Designing a minibinder against polyketide cyclase WhiE II

The target, polyketide cyclase WhiE II from Pseudonocardia: MSTDSTAGVPALPAERPAEPVTVVRTDDVSPLPGRGADLRIVLSPRSGGAQEGLLVIATIRPGESVTEHYHPYSEERVTVLGGAMELTVGEHRHEIGPDSSFVIPRGMRHRMTCLGDAPVRAVLTMSPLAPRPEWGHVDTEIT

The starting binder: MEFKLSDDDKVFYDEENGKFGVILDGEEYPYSADFEDIDREERLAIYNLFYNLVEAYLLGSDEIAEEIAERIREAFKQ

A model of the two together, with the target as the first chain:
Amino acid sequence: MSTDSTAGVPALPAERPAEPVTVVRTDDVSPLPGRGADLRIVLSPRSGGAQEGLLVIATIRPGESVTEHYHPYSEERVTVLGGAMELTVGEHRHEIGPDSSFVIPRGMRHRMTCLGDAPVRAVLTMSPLAPRPEWGHVDTEIT
Amino acid sequence: MEFKLSDDDKVFYDEENGKFGVILDGEEYPYSADFEDIDREERLAIYNLFYNLVEAYLLGSDEIAEEIAERIREAFKQ
């Protein structure tokens, strides 16, 4: 009889053979219209071949906000690389400077507003990918 | 302001003229100039429908994109 001590352990997923990756330059991606700020989806299934989520480069200039919205199917992770922002979630306000990160849970409305005179630069990721667009992003405010 | 979905498809939003819409296979589907005649909830629903097309494009699903394009066509038949 087998004495294999790995019985019942799931096999590792297969290794992926090496292949070139696609590099996407942010400047080659058009900003999304109507978001209140410069948001560029640099990685998605269509851009760069990301299959598990989205990656967005955000520039929020003085006087701008990424308008209020939520993601029904995905959590969002944000890293602020430059400038300072005010994150609004309901009645809660957070002032967030560079080199700081936070998570927006799935389904939670939020707005991000540039504070001060320097533009905000941030990286936003959302995962998992919604299987339908109605579950990906729901605007709750029009600019 | 415009977002190019493909060679023949794009979404646009023209705040100055109160219009937004999508161009599909060269056909323009503007939702025109009467923003003040549409309550906030209805405008928001239409706005989300157009951006659902952008999301379908990002998912790479022609079937879902066509489904949403048809919903946009039906909304403009009114």
């Amino acid at each position: 009889m087998s004495t294999d001590s790995t019985a019942g352990v799931p096999a590792l997923p297969a290794e992926r053979p090496a292949e070139p990756v696609t590099v996407v330059r942010t400047d080659d991606v058009s900003p999304l219209p109507g978001r209140g700020a410069d948001l560029r989806i640099v990685l998605s299934p269509r851009s760069g071949g990301a299959q598990e989520g989205l990656l967005v480069i955000a520039t929020i200039r003085p006087g701008e906000s990424v308008t209020e919205h939520y993601h029904p199917y995905s959590e969002e992770r944000v890293t602020v690389l430059g400038g300072a922002m005010e994150l609004t979630v309901g009645e809660h306000r957070h002032e967030i400077g560079p080199d700081s990160s936070f998570v927006i849970p799935r389904g939670m409305r939020h707005r991000m507003t540039c504070l001060g005179d320097a533009p905000v630069r941030a990286v936003l990721t959302m995962s998992p990918l919604a299987p339908r667009p109605e579950w990906g992003h729901v605007d709750t405010e029009i600019t | 302001m415009e977002f190019k979905l493909s060679d023949d498809d794009k979404v646009f939003y023209d705040e100055e003229n109160g219009k937004f819409g999508v161009i599909l296979d060269g056909e323009e589907y503007p939702y025109s100039a009467d923003f003040e005649d549409i309550d906030r909830e209805e405008r928001l629903a239409i706005y989300n429908l157009f951006y659902n097309l952008v999301e379908a494009y990002l998912l790479g699903s022609d079937e879902i994109a066509e489904e949403i394009a048809e919903r946009i066509r039906e909304a403009f038949k009114q």

Nothing here is measured in a lab: every structure and every outcome is a computed prediction.

1. In the starting design, our first parent, N52 rests against target P133 and E134, E55 touches target P133, and E67 forms a salt bridge with target R132. What do N52K, E55P and E67D do to the strength of the complex? Prediction: They weaken it, so the parent stays. The variant has no reliable placement on the target. Proline is a natural suspect, since it breaks backbone hydrogen bonding in the binder's first helix.

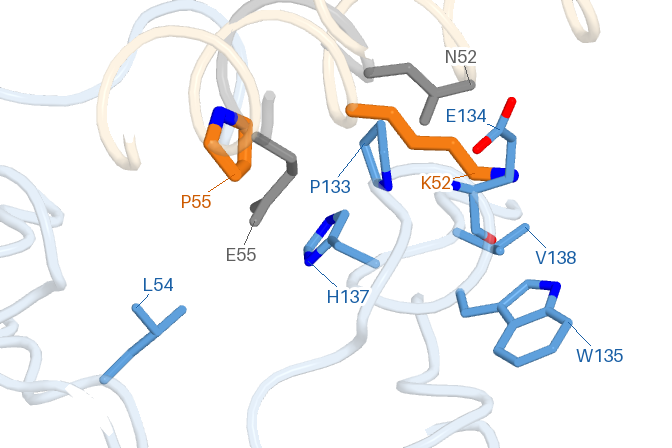
E55P and N52K laid onto the parent's pose near target P133 and E134, with old side chains gray, new ones orange and target residues blue. Dashes in these pictures mark polar contacts in a single prediction; only those that persist from model to model count as bonds in the text.

2. Binder L44 lies along target residues D139 to I142, Y47 contacts target G34, D139 and I142, and I64 touches target P133. Are L44T, Y47R and I64M likely to hurt the interaction? Prediction: Yes, they likely do, and all are dropped. No dependable pose emerges. Losing the nonpolar surfaces of leucine and tyrosine together may loosen the hold on the target's tail.

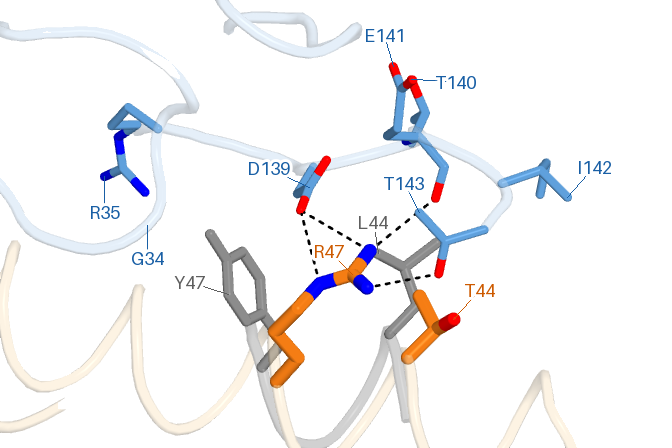
Y47R and L44T beside target G34, D139 and I142.

3. Binder R40 hydrogen-bonds to the backbone of target T140, Y47 to that of target G34, and L58 sits against target I41 and S44. Is binding gained or reduced with R40K, Y47K and L58V? Prediction: Gained, and this becomes the parent. K40 lies against target I142 and T143, K47 forms a salt bridge with target D139, and V58 still reaches target I41. The new charge pair plausibly helps, although the three mutations cannot be judged separately.

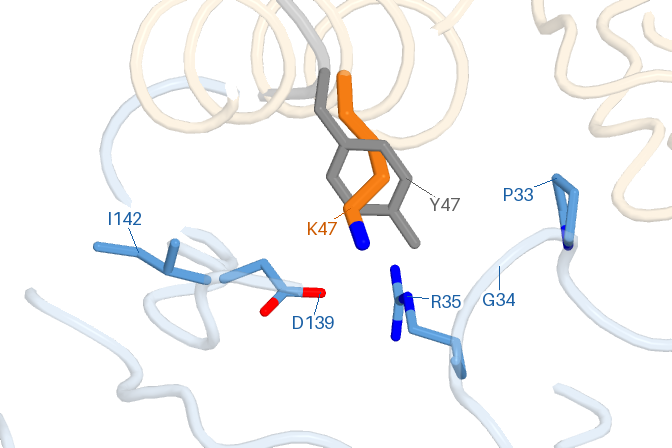
Y47K among target G34, R35 and D139.

4. Binder N48 hydrogen-bonds to the backbone of target D139, E55 touches target P133, and L59 contacts target L129 and P133. How does a variant with N48D, E55L and L59N bind compared with the parent? Prediction: Much more weakly, so it is discarded. Its position on the target is uncertain. Aspartate lacks asparagine's side-chain hydrogen-bond donor and brings negative charge toward target D139, which could explain part of the loss.

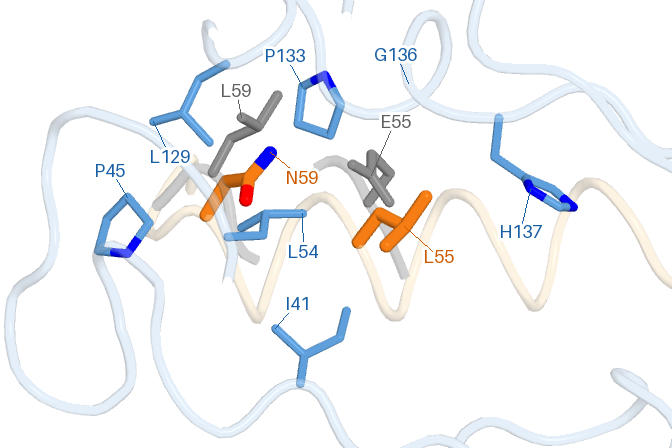
L59N and E55L near target L129, P133 and H137.

5. Binder M1 rests on target P33, V58 rests on target I41, and R71 pairs with target E134. Do M1L, V58L and R71H make a better or a worse binder? Prediction: A far worse one, and the parent stands. There is no trustworthy pose to inspect. Shorter, mostly neutral histidine probably gives up the salt bridge, and restoring the original leucine at 58 may undo part of the earlier gain.

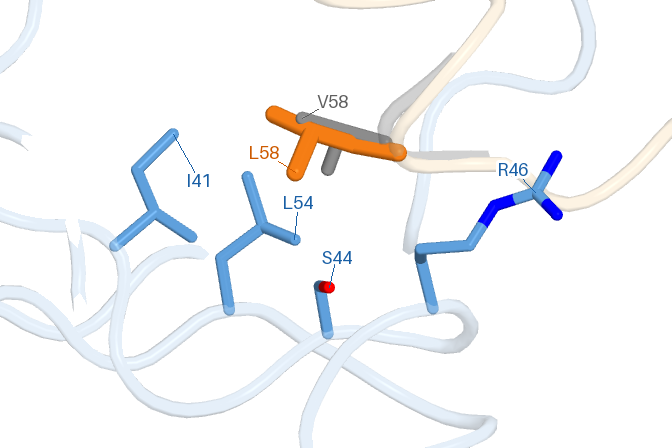
V58L beside target I41, S44 and R46.

6. Binder Y51 spreads across target G34, R35, H137 and D139. Two binder loop residues do less: A33 has no lasting contact, and S61 grazes target R46. Do A33P, Y51S and S61K reduce affinity? Prediction: No, they raise it, and all three carry forward. S51 hydrogen-bonds to target D139, while binder K47 exchanges its salt bridge for a bond to the backbone of target E141. Binder P33 stays clear, and K61 makes only glancing contact. A small polar side chain may fit between the target's loops better than a ring does.

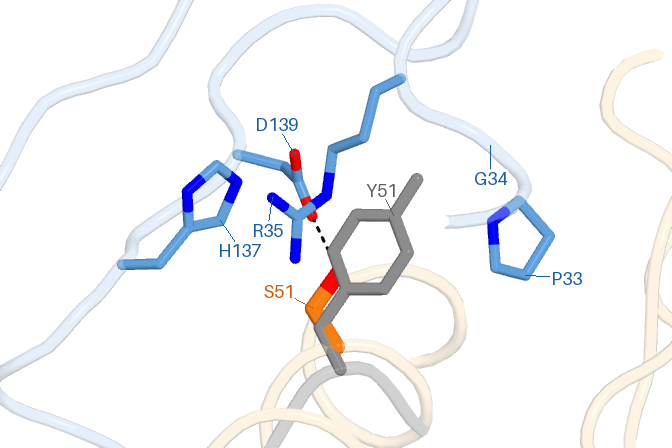
Y51S among target G34, R35, H137 and D139.

7. Binder K47 contacts target D139 and E141, V58 touches target I41 and makes backbone hydrogen bonds with target S44 and R46, and G60 skims target P45 and R46. What do K47Y, V58Y and G60E do to the strength of the complex? Prediction: They weaken it greatly, and none is kept. No convincing pose is found. A bulky ring at 58 might push the bonded backbones apart, and tyrosine at 47 removes a positive charge from an acidic neighborhood.

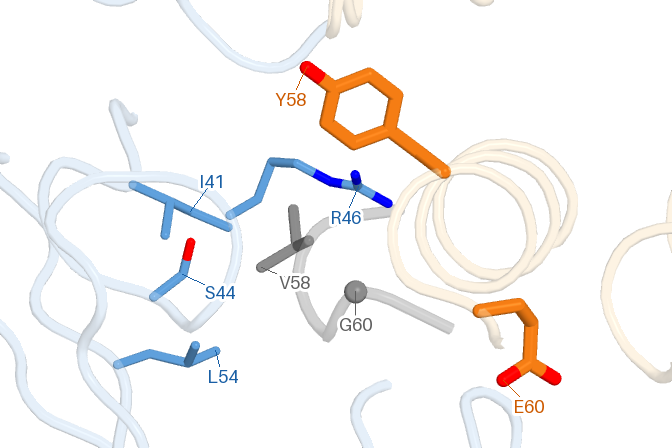
V58Y and G60E laid onto the parent's pose near target I41, S44 and R46.

8. Binder N48 bonds to the backbone of target D139, S51 also hydrogen-bonds to that residue, and E55 now forms a salt bridge with target R35. Are N48D, S51Y and E55F likely to hurt the interaction? Prediction: Yes, severely, so the parent remains. D48 has no persistent contact, Y51 bonds to the backbone of target P33 and G34, and F55 leans on target R35, P133 and H137. Aromatic packing apparently cannot repay the polar links lost.

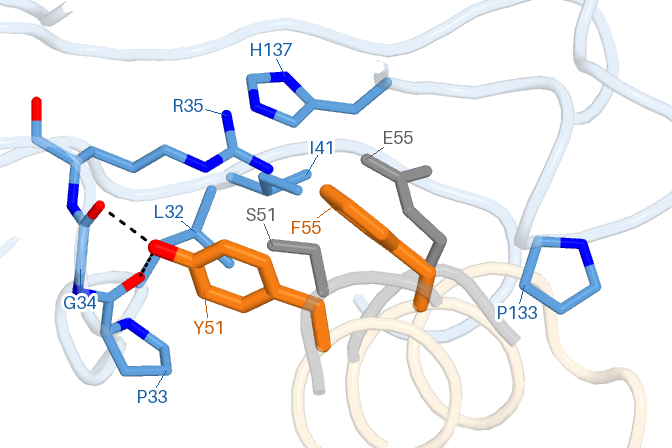
E55F and S51Y near target P33, R35, P133 and H137.

9. Binder N48 and S51 both hydrogen-bond to target D139, and A56 sits against target P133. Is binding gained or reduced with N48M, S51N and A56L? Prediction: Sharply reduced, and the variant is set aside. It has no reliable pose. Methionine cannot replace asparagine's hydrogen bond, and the larger side chains at 51 and 56 may crowd the interface.

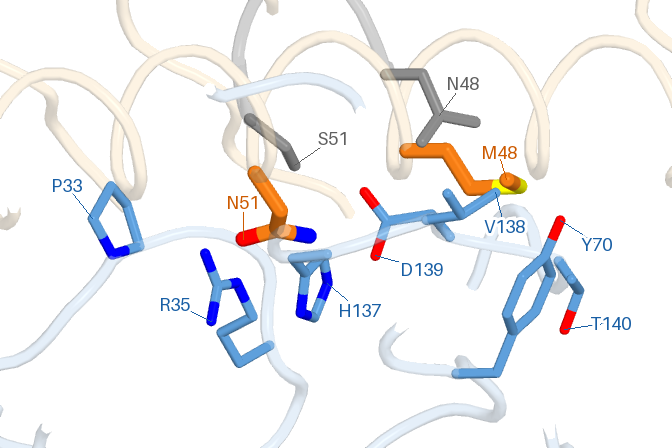
N48M and S51N laid onto the parent's pose near target R35, V138 and D139.

10. The binder's loop residues P33 and F35 make no regular contact, and its V54 just brushes target L32. How does a variant with P33Y, F35G and V54I bind compared with the parent? Prediction: More tightly, making it the new parent. I54 reaches target P33, and binder R43 gains a bond to the backbone of target T143. Isoleucine's extra carbon may improve packing against the proline ring, though Y33 and G35, still out of contact, could act indirectly.

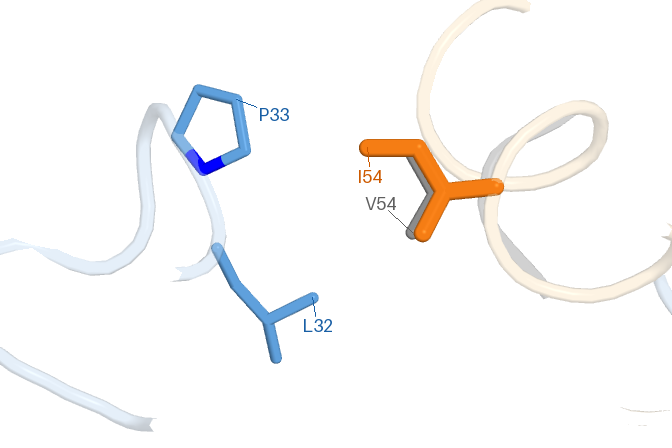
V54I beside target L32 and P33.

11. Binder N52 lies against target E134, while F20 and A75 have no consistent target contact. Do F20L, N52D and A75I make a better or a worse binder? Prediction: A better one, and all three are kept. L20 and I75 remain out of contact, and D52 stays against target E134 despite their like charges. The contacts do not explain this gain.

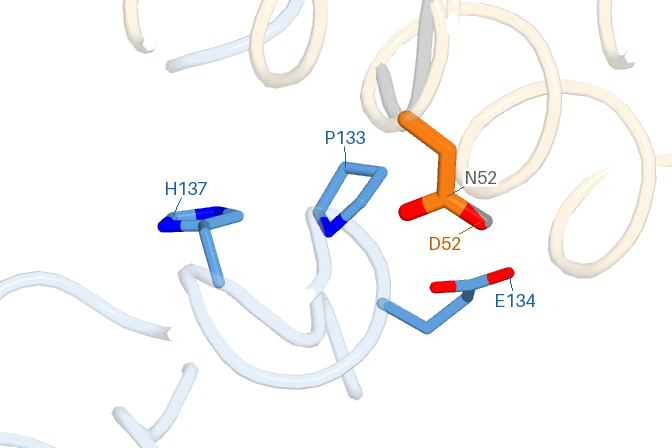
N52D near target P133, E134 and H137.

12. Binder L59 rests on target L129, and the binder's P30 and Y33 make no sustained contact. Do P30S, Y33P and L59S reduce affinity? Prediction: No, they leave it about as it is, and the parent is retained. S59 only grazes target P45, while binder L20 replaces I54 against target P33. The leucine contact at 59 seems dispensable here, unless other shifts compensate.

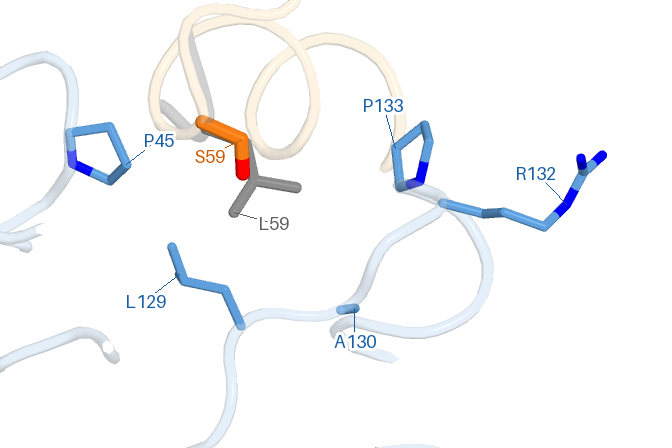
L59S near target P45, L129 and P133.

13. Binder I64 touches target P133, G60 skims target P45 and R46, and I23 has no stable contact. What do I23V, G60D and I64K do to the strength of the complex? Prediction: They weaken it considerably and are dropped. The pose becomes uncertain. Lysine puts a charge where a nonpolar side chain met proline, and aspartate may strain the binder's loop at 60.

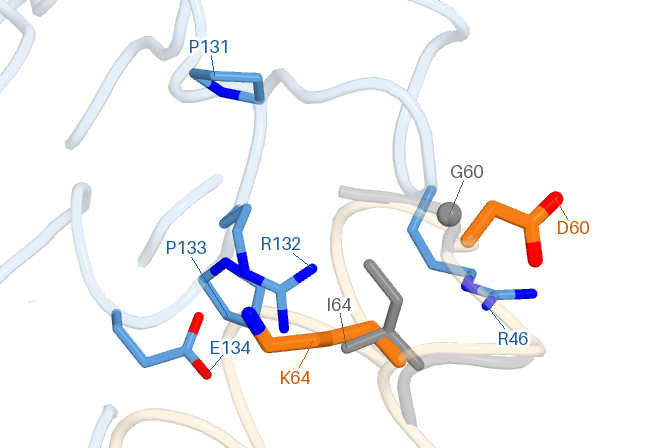
I64K and G60D laid onto the parent's pose near target R46, R132 and P133.

14. Binder F3, on the first strand, covers target S30, L32 and P33, while Y33 and E74 lack steady partners. Are F3V, Y33P and E74K likely to hurt the interaction? Prediction: Yes, badly, so the parent holds. V3 keeps target L32 and P33 but loses S30, and binder Y13 loses target G34. Since Y33P is tolerated in trial 12, the missing phenyl ring is the likelier cause, though E74K could contribute.

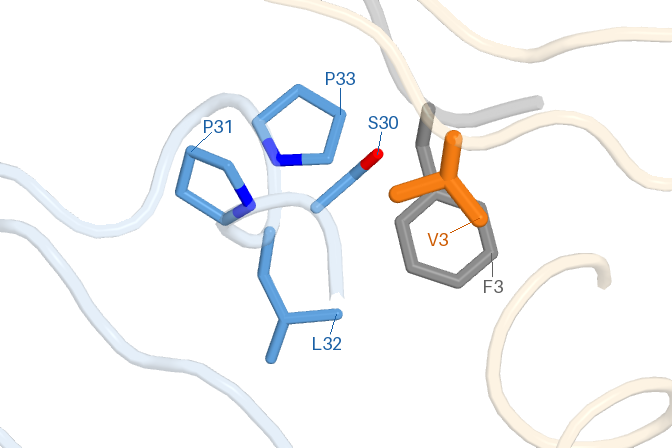
F3V beside target S30, L32 and P33.

15. Binder E2 brushes target S30 and P31, G60 skims target P45 and R46, and K61 rests on target P131. Is binding gained or reduced with E2I, G60S and K61L? Prediction: Neither; it is essentially unchanged, and the parent stays. I2 and S60 remain marginal, while L61 settles against target R132. These peripheral positions seem to allow some variation.

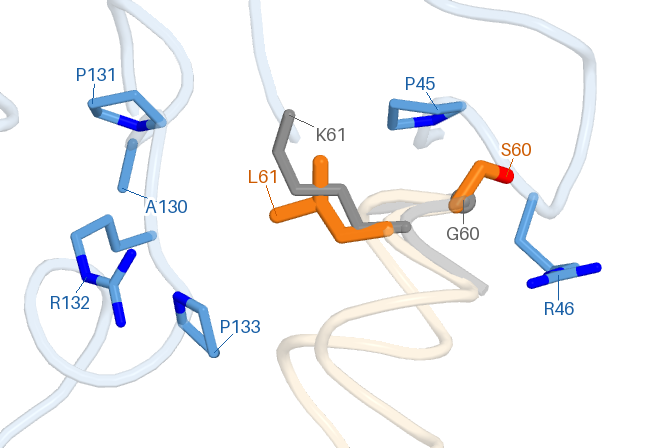
K61L and G60S near target R46, P131 and R132.

16. Binder E55 pairs with target R35, V58 sits against target I41, and the binder's S32 has no lasting contact. How does a variant with S32Y, E55A and V58A bind compared with the parent? Prediction: Far more weakly, and it is not kept. A55 still touches target P133 but loses the salt bridge. A58 keeps its backbone bonds but no longer reaches target I41, and binder K47 loses its salt bridge to target D139. Both trimmed side chains probably matter.

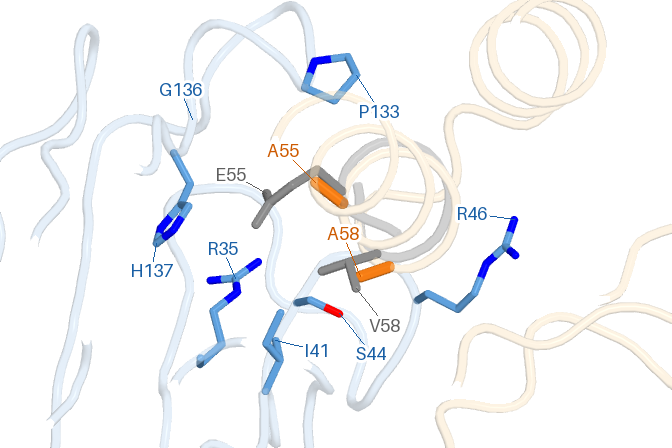
V58A and E55A near target R35, I41 and P133.

17. Binder R43 bonds to the backbone of target T143, L44 lies against target D139 and T140, and N48 bonds to the backbone of D139. Do R43N, L44N and N48R make a better or a worse binder? Prediction: A much worse one, so the parent is unchanged. N43 and N44 fall out of contact, and R48 bonds to the backbone of target E134 instead. Binder K40 and K47 also lose links to the target's tail, suggesting that this whole grip loosens.

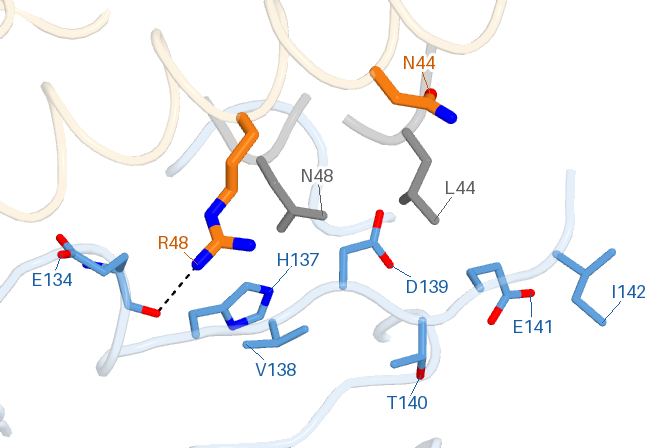
N48R and L44N near target E134, D139 and T140.

The best design comes from trial 11 and carries the mutations accumulated in trials 3, 6, 10 and 11. It is predicted to bind far better than the start, with a confidently modelled interface.

Its sequence: MEFKLSDDDKVFYDEENGKLGVILDGEEYPYSYDGEDIDKEERLAIKNLFSDLIEAYVLGKDEIAEEIAERIREIFKQ

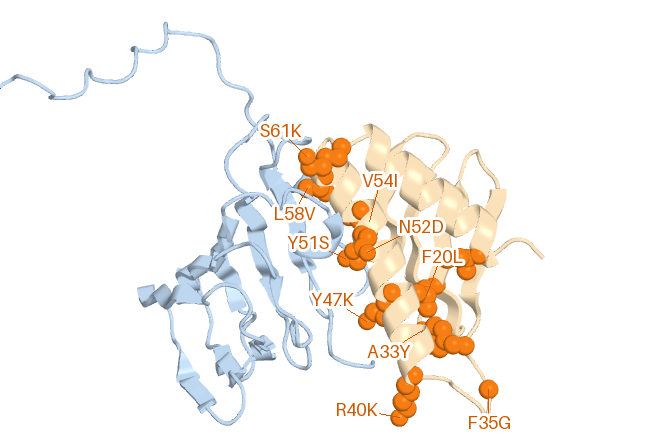
The final complex, with the target pale blue, the binder pale orange and side chains that differ from the start as orange spheres.

What does this target want from a binder? Because mutations always come in groups, each preference is an inference. Along the target's tail, the predictions favor binder N48 bonding to the backbone of D139, lysine at 47 pairing with that aspartate, and leucine at 44 packing alongside, supported by K40 and R43. At target R35, they favor a small polar residue at binder position 51 and glutamate at 55.

Elsewhere they favor nonpolar side chains of the right size: binder F3 and I54 against target P33, A56 and I64 against target P133, and V58 against target I41, with its backbone bonded to target S44 and R46. Binder positions 2, 59 and 61 look more forgiving.

The predictions argue against replacing binder N48 or E55, enlarging or shrinking V58, trimming F3, or putting polar residues at 44 and 64, acidic ones at 60, or proline in the middle of the contact helix.